Minibinder substitutions against a putative PAS/PAC sensor protein from Methanoregula

Target sequence: MNPHSDPGRDRTALRERIIGMGETSLHKSYYPLLQQRLADLERFRALIDETNEMILVVQTPGNRCVDANHACTVQLGYTIAQLQDMDIFSLVALTKREQFRKVFAQAAATRAQEKIETDLFTSQDKVIPAEILIRFVTFDRQIYGVIVARDISERIRYERELVATQKKLNLINSLARTDVKSQIFIVRAYLDVLRQIAKHPEETAILDKLRDTTGEIQNHIELAENYQKLGLHAPRWQNFNEVLLYAISHIPPILLTRTTGMDRLEILADPLLEKGLTHLMEYLYASGGIAEPVRISFQENEGGLVISLEKTGTGIPAVQKESLFVWAPAKTTGPNLFFIREILDITGIGIKETGDPAMLCFEIRVPKGGYRFS

Starting binder sequence: GSKRWTEEDFDELQQRFIKTVEEGDTPENFRLRRQYFQEALAADQSFLKQGNLELANEAALLIMIIRRQVPDM

Co-folded model of the target and the binder:
Amino acid sequence: MNPHSDPGRDRTALRERIIGMGETSLHKSYYPLLQQRLADLERFRALIDETNEMILVVQTPGNRCVDANHACTVQLGYTIAQLQDMDIFSLVALTKREQFRKVFAQAAATRAQEKIETDLFTSQDKVIPAEILIRFVTFDRQIYGVIVARDISERIRYERELVATQKKLNLINSLARTDVKSQIFIVRAYLDVLRQIAKHPEETAILDKLRDTTGEIQNHIELAENYQKLGLHAPRWQNFNEVLLYAISHIPPILLTRTTGMDRLEILADPLLEKGLTHLMEYLYASGGIAEPVRISFQENEGGLVISLEKTGTGIPAVQKESLFVWAPAKTTGPNLFFIREILDITGIGIKETGDPAMLCFEIRVPKGGYRFS
Amino acid sequence: GSKRWTEEDFDELQQRFIKTVEEGDTPENFRLRRQYFQEALAADQSFLKQGNLELANEAALLIMIIRRQVPDM
Repeated sequence: MNPHSDPGRDRTALRERIIGMGETSLHKSYYPLLQQRLADLERFRALIDETNEMILVVQTPGNRCVDANHACTVQLGYTIAQLQDMDIFSLVALTKREQFRKVFAQAAATRAQEKIETDLFTSQDKVIPAEILIRFVTFDRQIYGVIVARDISERIRYERELVATQKKLNLINSLARTDVKSQIFIVRAYLDVLRQIAKHPEETAILDKLRDTTGEIQNHIELAENYQKLGLHAPRWQNFNEVLLYAISHIPPILLTRTTGMDRLEILADPLLEKGLTHLMEYLYASGGIAEPVRISFQENEGGLVISLEKTGTGIPAVQKESLFVWAPAKTTGPNLFFIREILDITGIGIKETGDPAMLCFEIRVPKGGYRFS
Repeated sequence: GSKRWTEEDFDELQQRFIKTVEEGDTPENFRLRRQYFQEALAADQSFLKQGNLELANEAALLIMIIRRQVPDM
């Protein structure tokens, strides 16, 4: 900031001198200033016309388009002159026009930015699904509505194609698993019959191994079915303590200790969170001393929230900690901890084992925005 | 709506549950155990709100015990 805001008498005299010099000098300096302002306006107009978003300006009262950028003519198929003869509501599909009017009026009344998804019609009667931002501004003592619309057709098509492909893959996988599941059930039925009539210890030992192996195949199929459900439904806010209690109700009783405030903790996670926690608690139940409690606590830090599940017992060697969460087909006995990591990943939640040689400690790391206290 | 659970309320819940186990595994007693499971969940929440971690942890243990006495939960 130049300090030329000196006391008023000096500025007044200087100003009058400049004005007196300025009839001839103003003429010369005014032309370069006009050229600079014109170039600035042309650059600004060119930048607006290069955007892919449709920008329309409407004037109140009447809500007629007074200006539109190049994207509007390209994407809607109207000329600038045609757009200037239209009201903004004519561009919106009839079935959605009343909702758009309500949001538009709310933007005008509150002067806050409003957002809506709607359908726009082109000059050739094609539908463009669009995300629209509306804001009213005052310029030169007049009120203008600025409407920014973005074509979301490609986003919608991609989302629909992804959903359709996922449904097809899920159906194919479900049919294949149903067939294998049925055959395994039949095999186990025959194994049960053979076990009842076997007389020799060698026979019963082999039959027990076959029963164990087919049981592991059955468990693997059930895990695959649960994994297929992963990500099918939107994440939801879940009370962590409530989900934990349902999860542990499926395992043998364990001693549990918790910290204050656990009842208020909610996290945003896939609906399969309960099943993932069941697997984790099954692992903790099977690990360490039978009488050792599982201690559950949480703490906020700069990165978000850390939920800790601790149990005294033989810890996991450092080189093996990550392998707990990796799917290993040859070792599908017991709970599968890769599943809870996959569930948590859907909403950006991490899990890792951080215990020492005398303790198991699982840390669930919830990012900011993924947790709240009710 | 949440009930503020007392230690006496929780003792009464435990006694009601034990009675259904002593009477045997009837369809009516399974229905009652399902009801008591829900009450134990409410007790757990109430004790946590009160900061009574000892009773909250006892409620969690009761939840797990009741669950094993109810088929197909």

All structures described here, and all gains, losses and ties in binding, were computational estimates rather than measurements.

A56->D in the binder was predicted to give much poorer binding than the starting design, which served as the reference. A56, in helix 3, had made a backbone hydrogen bond to target R258. The variant could not be placed reliably, so the cause was uncertain, but a larger, charged side chain may not have fitted so close to the target's strand.

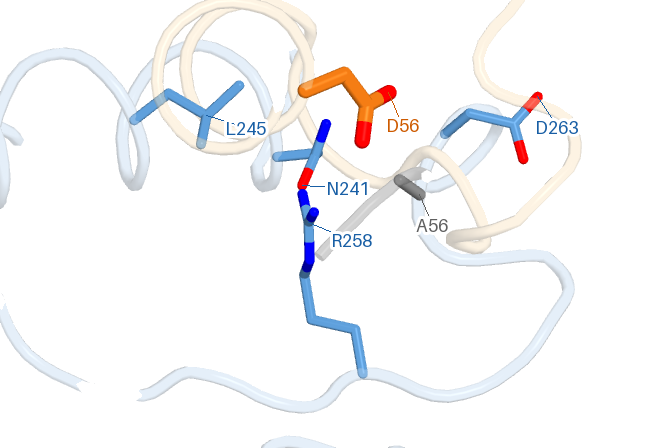
A56->D overlaid on the reference pose near target N241, L245, R258 and D263, with the old side chain gray, the new one orange and target residues blue. Throughout, dashed lines are the polar contacts of just the one model drawn; a bond that most other predictions lack is treated as absent in the text.

For the variant combining Q38->L, R67->N and R68->A, binding probably deteriorated sharply. Binder Q38 had only grazed target Y246, and leucine made no lasting contact. N67 still lay against target S249 and added a hydrogen bond to its backbone, while A68 lost the arginine's contacts with target P252 and P253. That loss was a plausible cause, though the substitutions were not separated.

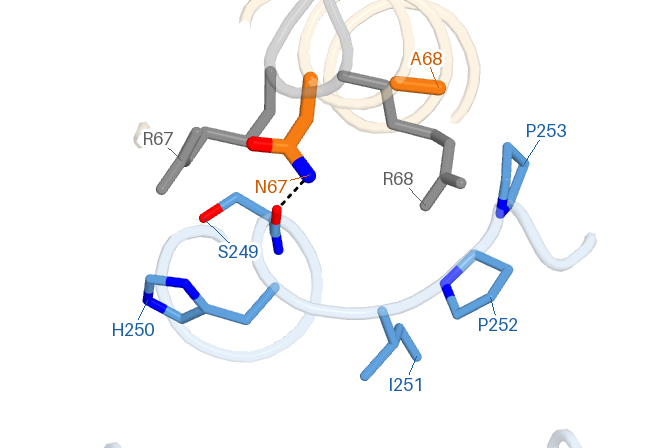
R67->N and R68->A beside target residues S249 to P253.

Checked in silico, R68->L looked like a major downgrade. The leucine, in binder helix 3, still reached target P253 but no longer P252. A hydrophobic side chain was evidently not enough beside this proline loop.

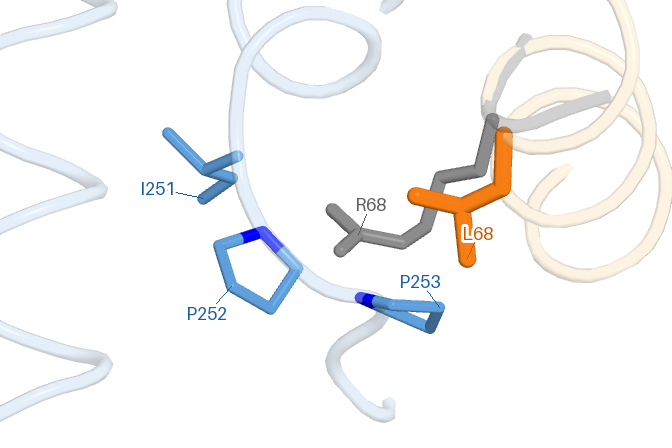
R68->L beside target I251, P252 and P253.

Against the reference, R68->S likely lost on binding. Serine kept no consistent contact with either target proline, perhaps because it was too short. The contacts did not explain why it cost less than leucine.

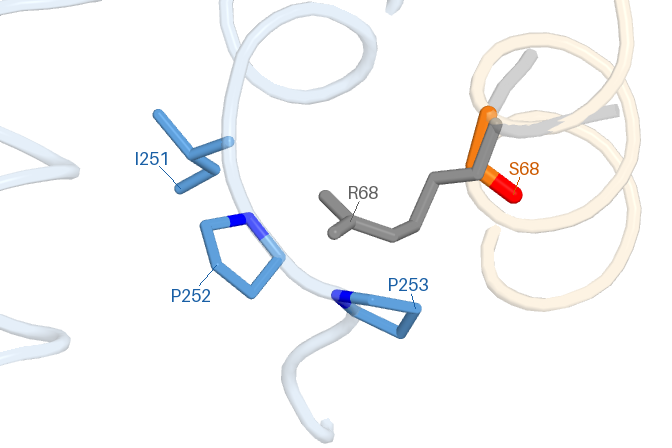
R68->S near target I251, P252 and P253.

Edited by Q45->Y, L53->K and R68->V, the binder was expected to bind far less strongly. In the reference, Q45 had skimmed target N241 and D263, L53 had rested on T259 and T260, and R68 had covered the prolines. No dependable complex emerged, and the loss could not be assigned to one substitution.

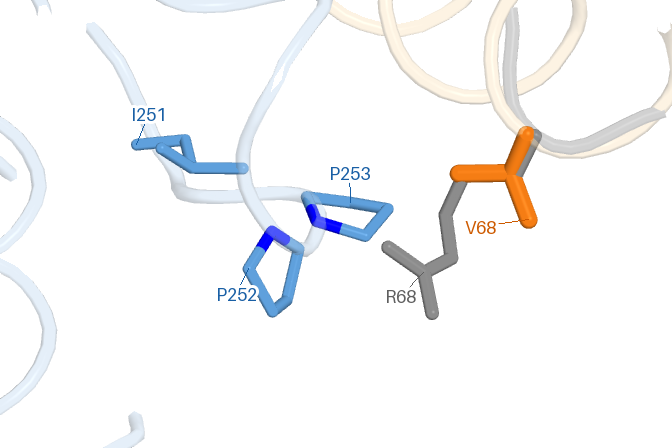
R68->V overlaid on the reference pose by target I251, P252 and P253.

D44->F, L48->H and R67->S together likely made a much poorer binder, with no trustworthy pose. Binder D44, in helix 2, had hydrogen-bonded to target N241, touched L245 and formed a salt bridge with R258. Binder L48 had lain against target R258 and D263, and binder R67 against S249. Phenylalanine could supply neither of the aspartate's polar bonds, which may have contributed.

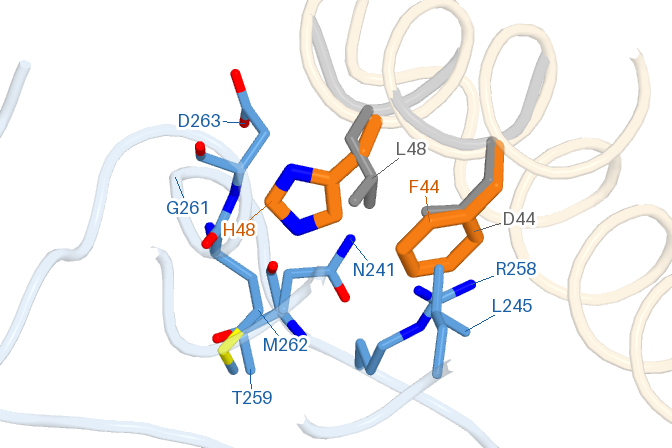
L48->H and D44->F overlaid on the reference pose, with target residues including N241, L245, R258 and D263.

For the K49->N variant, predicted binding was essentially unchanged, and the reference was kept. Both side chains only brushed target D263, suggesting that this helix 2 position contributed little.

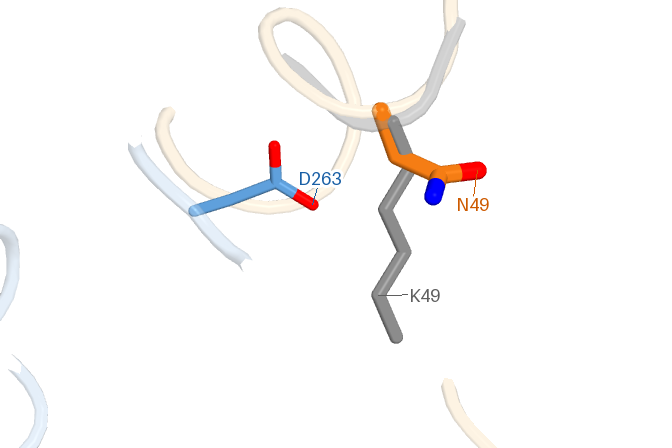
K49->N near target D263.

R67->S, checked alone in silico, looked like an upgrade. Serine preserved the arginine's contact with target S249 and added a hydrogen bond to its backbone, so a small polar group seemed to suit the end of this target helix. Asparagine had made the same bond, hinting that the earlier combinations involving position 67 had suffered from their other substitutions. This variant became the reference.

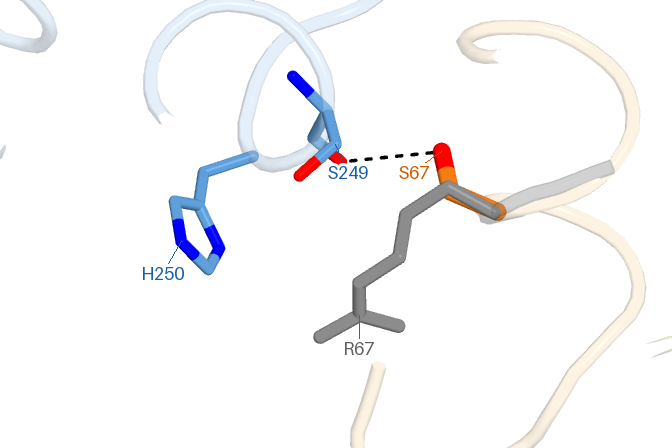
R67->S beside target S249 and H250.

Against the new reference, Q38->F, A56->D and N57->F likely lost heavily, and the pose was unresolved. Binder Q38 had been marginal, but A56 and N57 had both hydrogen-bonded to target R258, with N57 also touching L256 and T257. A56->D had already been damaging alone, so little could be inferred about either phenylalanine.

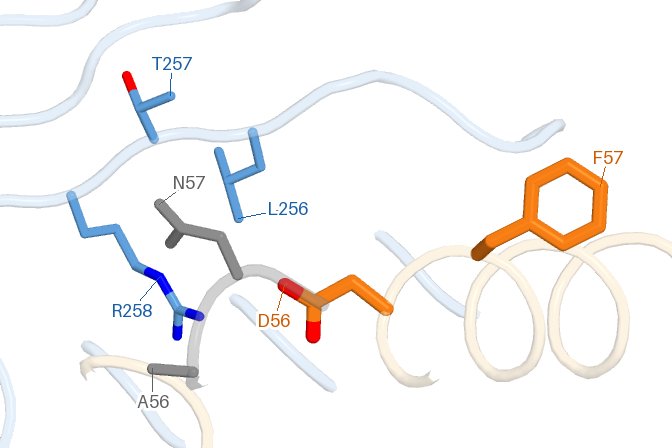
N57->F and A56->D overlaid on the reference pose along target L256, T257 and R258.

With Q45->R, N57->D and R68->Q, the binder was predicted to bind more strongly. Binder Q45 had been just within reach of target D263, whereas R45 formed a salt bridge with target E242. D57 stayed against target L256 and T257 and turned the hydrogen bond with R258 into a salt bridge. Q68 gave up target P252, kept P253 and hydrogen-bonded to the backbone of I251, which neither leucine nor serine had done. Binder I65 also gained contact with P253.

The new charge pairs and the backbone bond could each have helped, but none was isolated. All three substitutions were carried into the reference.

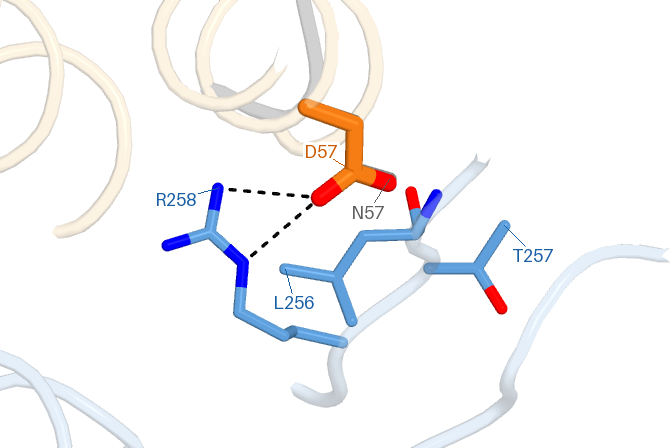
N57->D alongside target L256, T257 and R258.

D57->H in the binder likely gave far poorer binding than the reference. Histidine hydrogen-bonded to the backbone of target L256 and touched T257 and R258, but the salt bridge disappeared. Binder L53 also lost target T259, and binder I65 lost P253. The ring may have shifted helix 3 as well as removing a favorable charge.

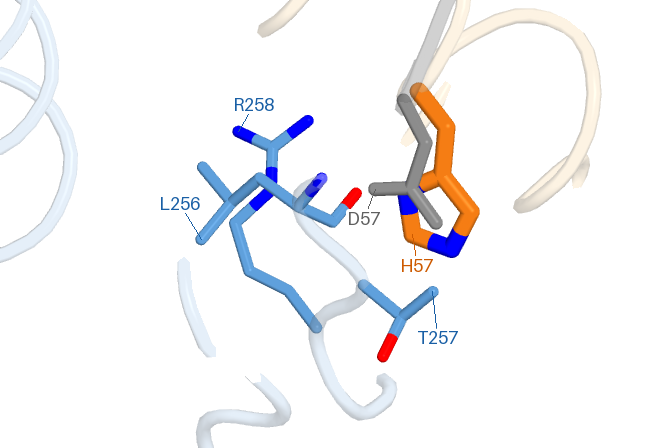
D57->H alongside target L256, T257 and R258.

For the L41->V variant, binding probably held steady, and the reference stayed as it was. Binder L41, in helix 2, had sat against target L245 and Y246, which the shorter valine scarcely reached. Binder Q38 gained a hydrogen bond to Y246, possibly offsetting the looser fit.

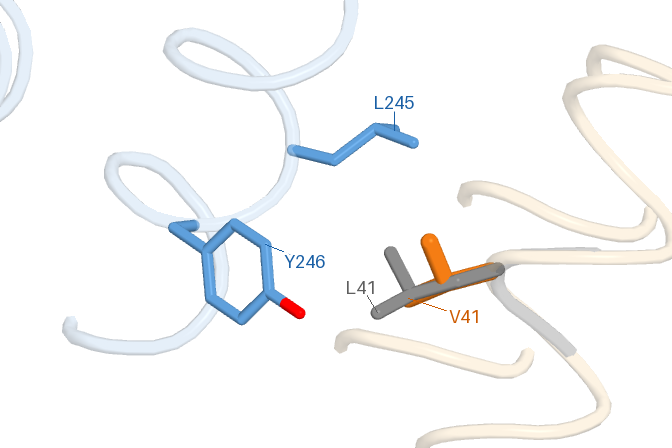
L41->V facing target L245 and Y246.

M64->Q looked like an upgrade in silico. The methionine, in helix 3, had contacted target I248, P253 and I254. Glutamine, similar in length, kept the first two contacts and hydrogen-bonded to the backbone of I254. Pairing with this loop backbone apparently outweighed the loss of the contacts that binder I65 and Q68 had made with P253. The variant became the reference.

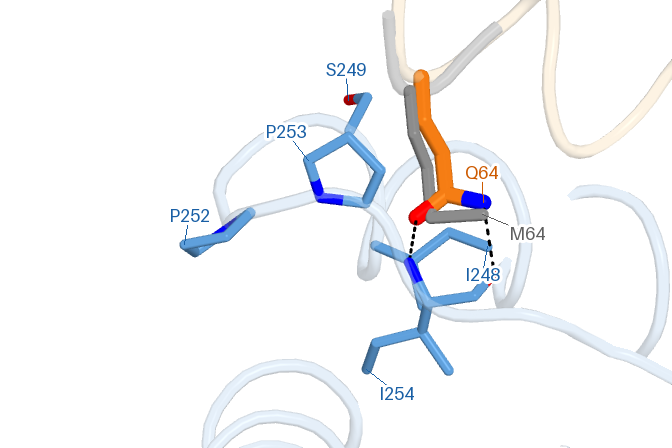
M64->Q among target I248, S249, P252, P253 and I254.

Against that reference, L53->E likely lost on binding. Binder L53 had rested on target T259 and T260, whereas glutamate made only a hydrogen bond to T260. That bond probably did not repay the lost nonpolar contact and the cost of drawing a charge out of water.

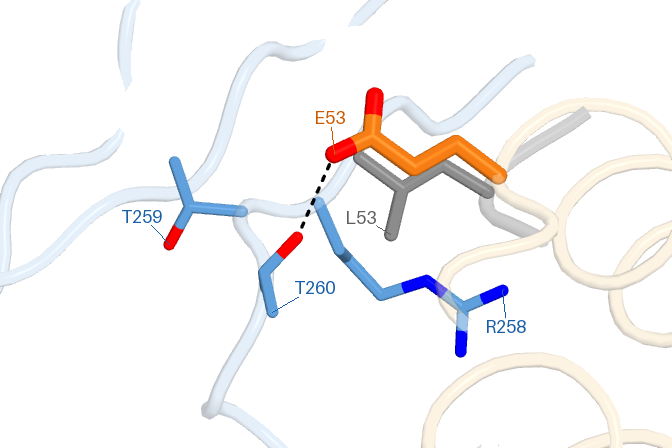
L53->E near target R258, T259 and T260.

Once edited by F37->Q, Q38->K and L41->E, the binder was expected to bind much less strongly. Binder F37 had covered target Y246 and S249, and Q38 had grazed Y246, but neither replacement held a contact. E41 lost target L245 and only skimmed Y246.

Elsewhere, binder D44 no longer touched L245, S67 no longer nestled against S249, and R45 lost its salt bridge with E242. New contacts from binder Q64 to I254 and Q68 to P253 did not compensate. Making this hydrophobic face of helix 2 polar probably loosened it from the target helix, although the individual shares were unknown.

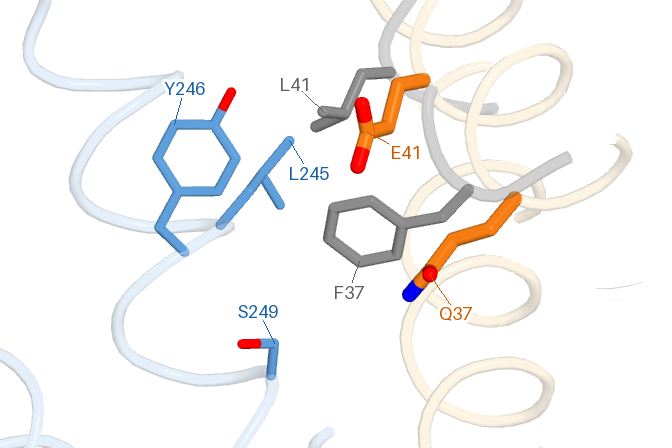
L41->E and F37->Q facing target L245, Y246 and S249.

A60->I in the binder likely made for much poorer binding. The alanine, in helix 3, had lightly touched target L245, L256 and R258. The variant had no reliable pose, so crowding by the branched side chain was only an inference.

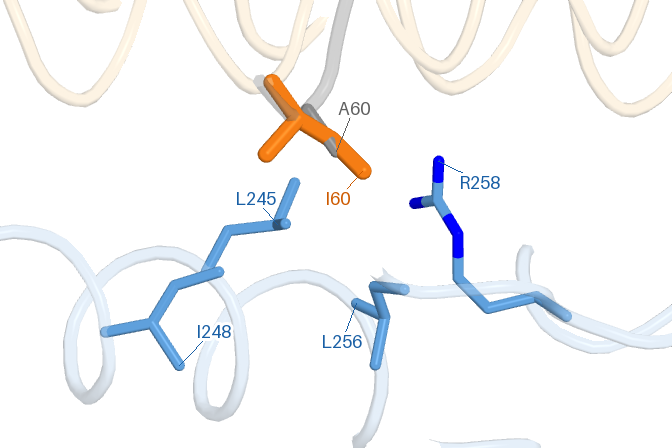
A60->I overlaid on the reference pose among target L245, I248, L256 and R258.

The best design overall was the reference established by M64->Q, which also carried Q45->R, N57->D, R67->S and R68->Q. It had a confidently modelled interface and was predicted to bind far better than the starting design.

Final binder sequence: GSKRWTEEDFDELQQRFIKTVEEGDTPENFRLRRQYFQEALAADRSFLKQGNLELADEAALLIQIISQQVPDM

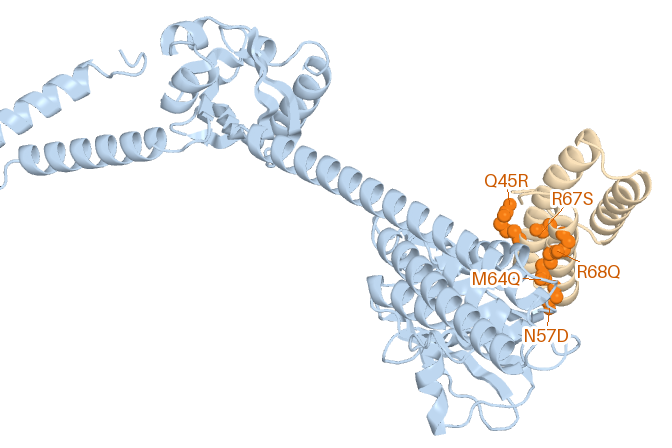
The whole final complex, with the target pale blue, the binder pale orange and side chains differing from the start shown as orange spheres.

Overall, the predictions favored hydrophobic cover for the target helix around L245 and Y246, supplied by binder F37, L41 and I63, with valine tolerated at 41. They also favored leucine at binder 53, against target T259 and T260. Binder L48 and L61 added contacts in the final model but were never varied alone. The preferred design had complementary charges, with binder D44 and D57 pairing with target R258 and binder R45 with target E242.

Along the end of the target helix and the following loop, the predictions favored neutral polar side chains able to reach the backbone: binder S67 to target S249, Q64 to I254 and, on evidence from a combined variant, Q68 to I251. They disfavored replacing the small alanines at binder 56 and 60 with aspartate and isoleucine respectively, and likewise glutamate at 53, histidine at 57, leucine or serine at 68, and a polar face across 37 and 41. An added hydrogen bond tended to accompany a predicted gain when the residue's existing contacts and charge pairs largely survived.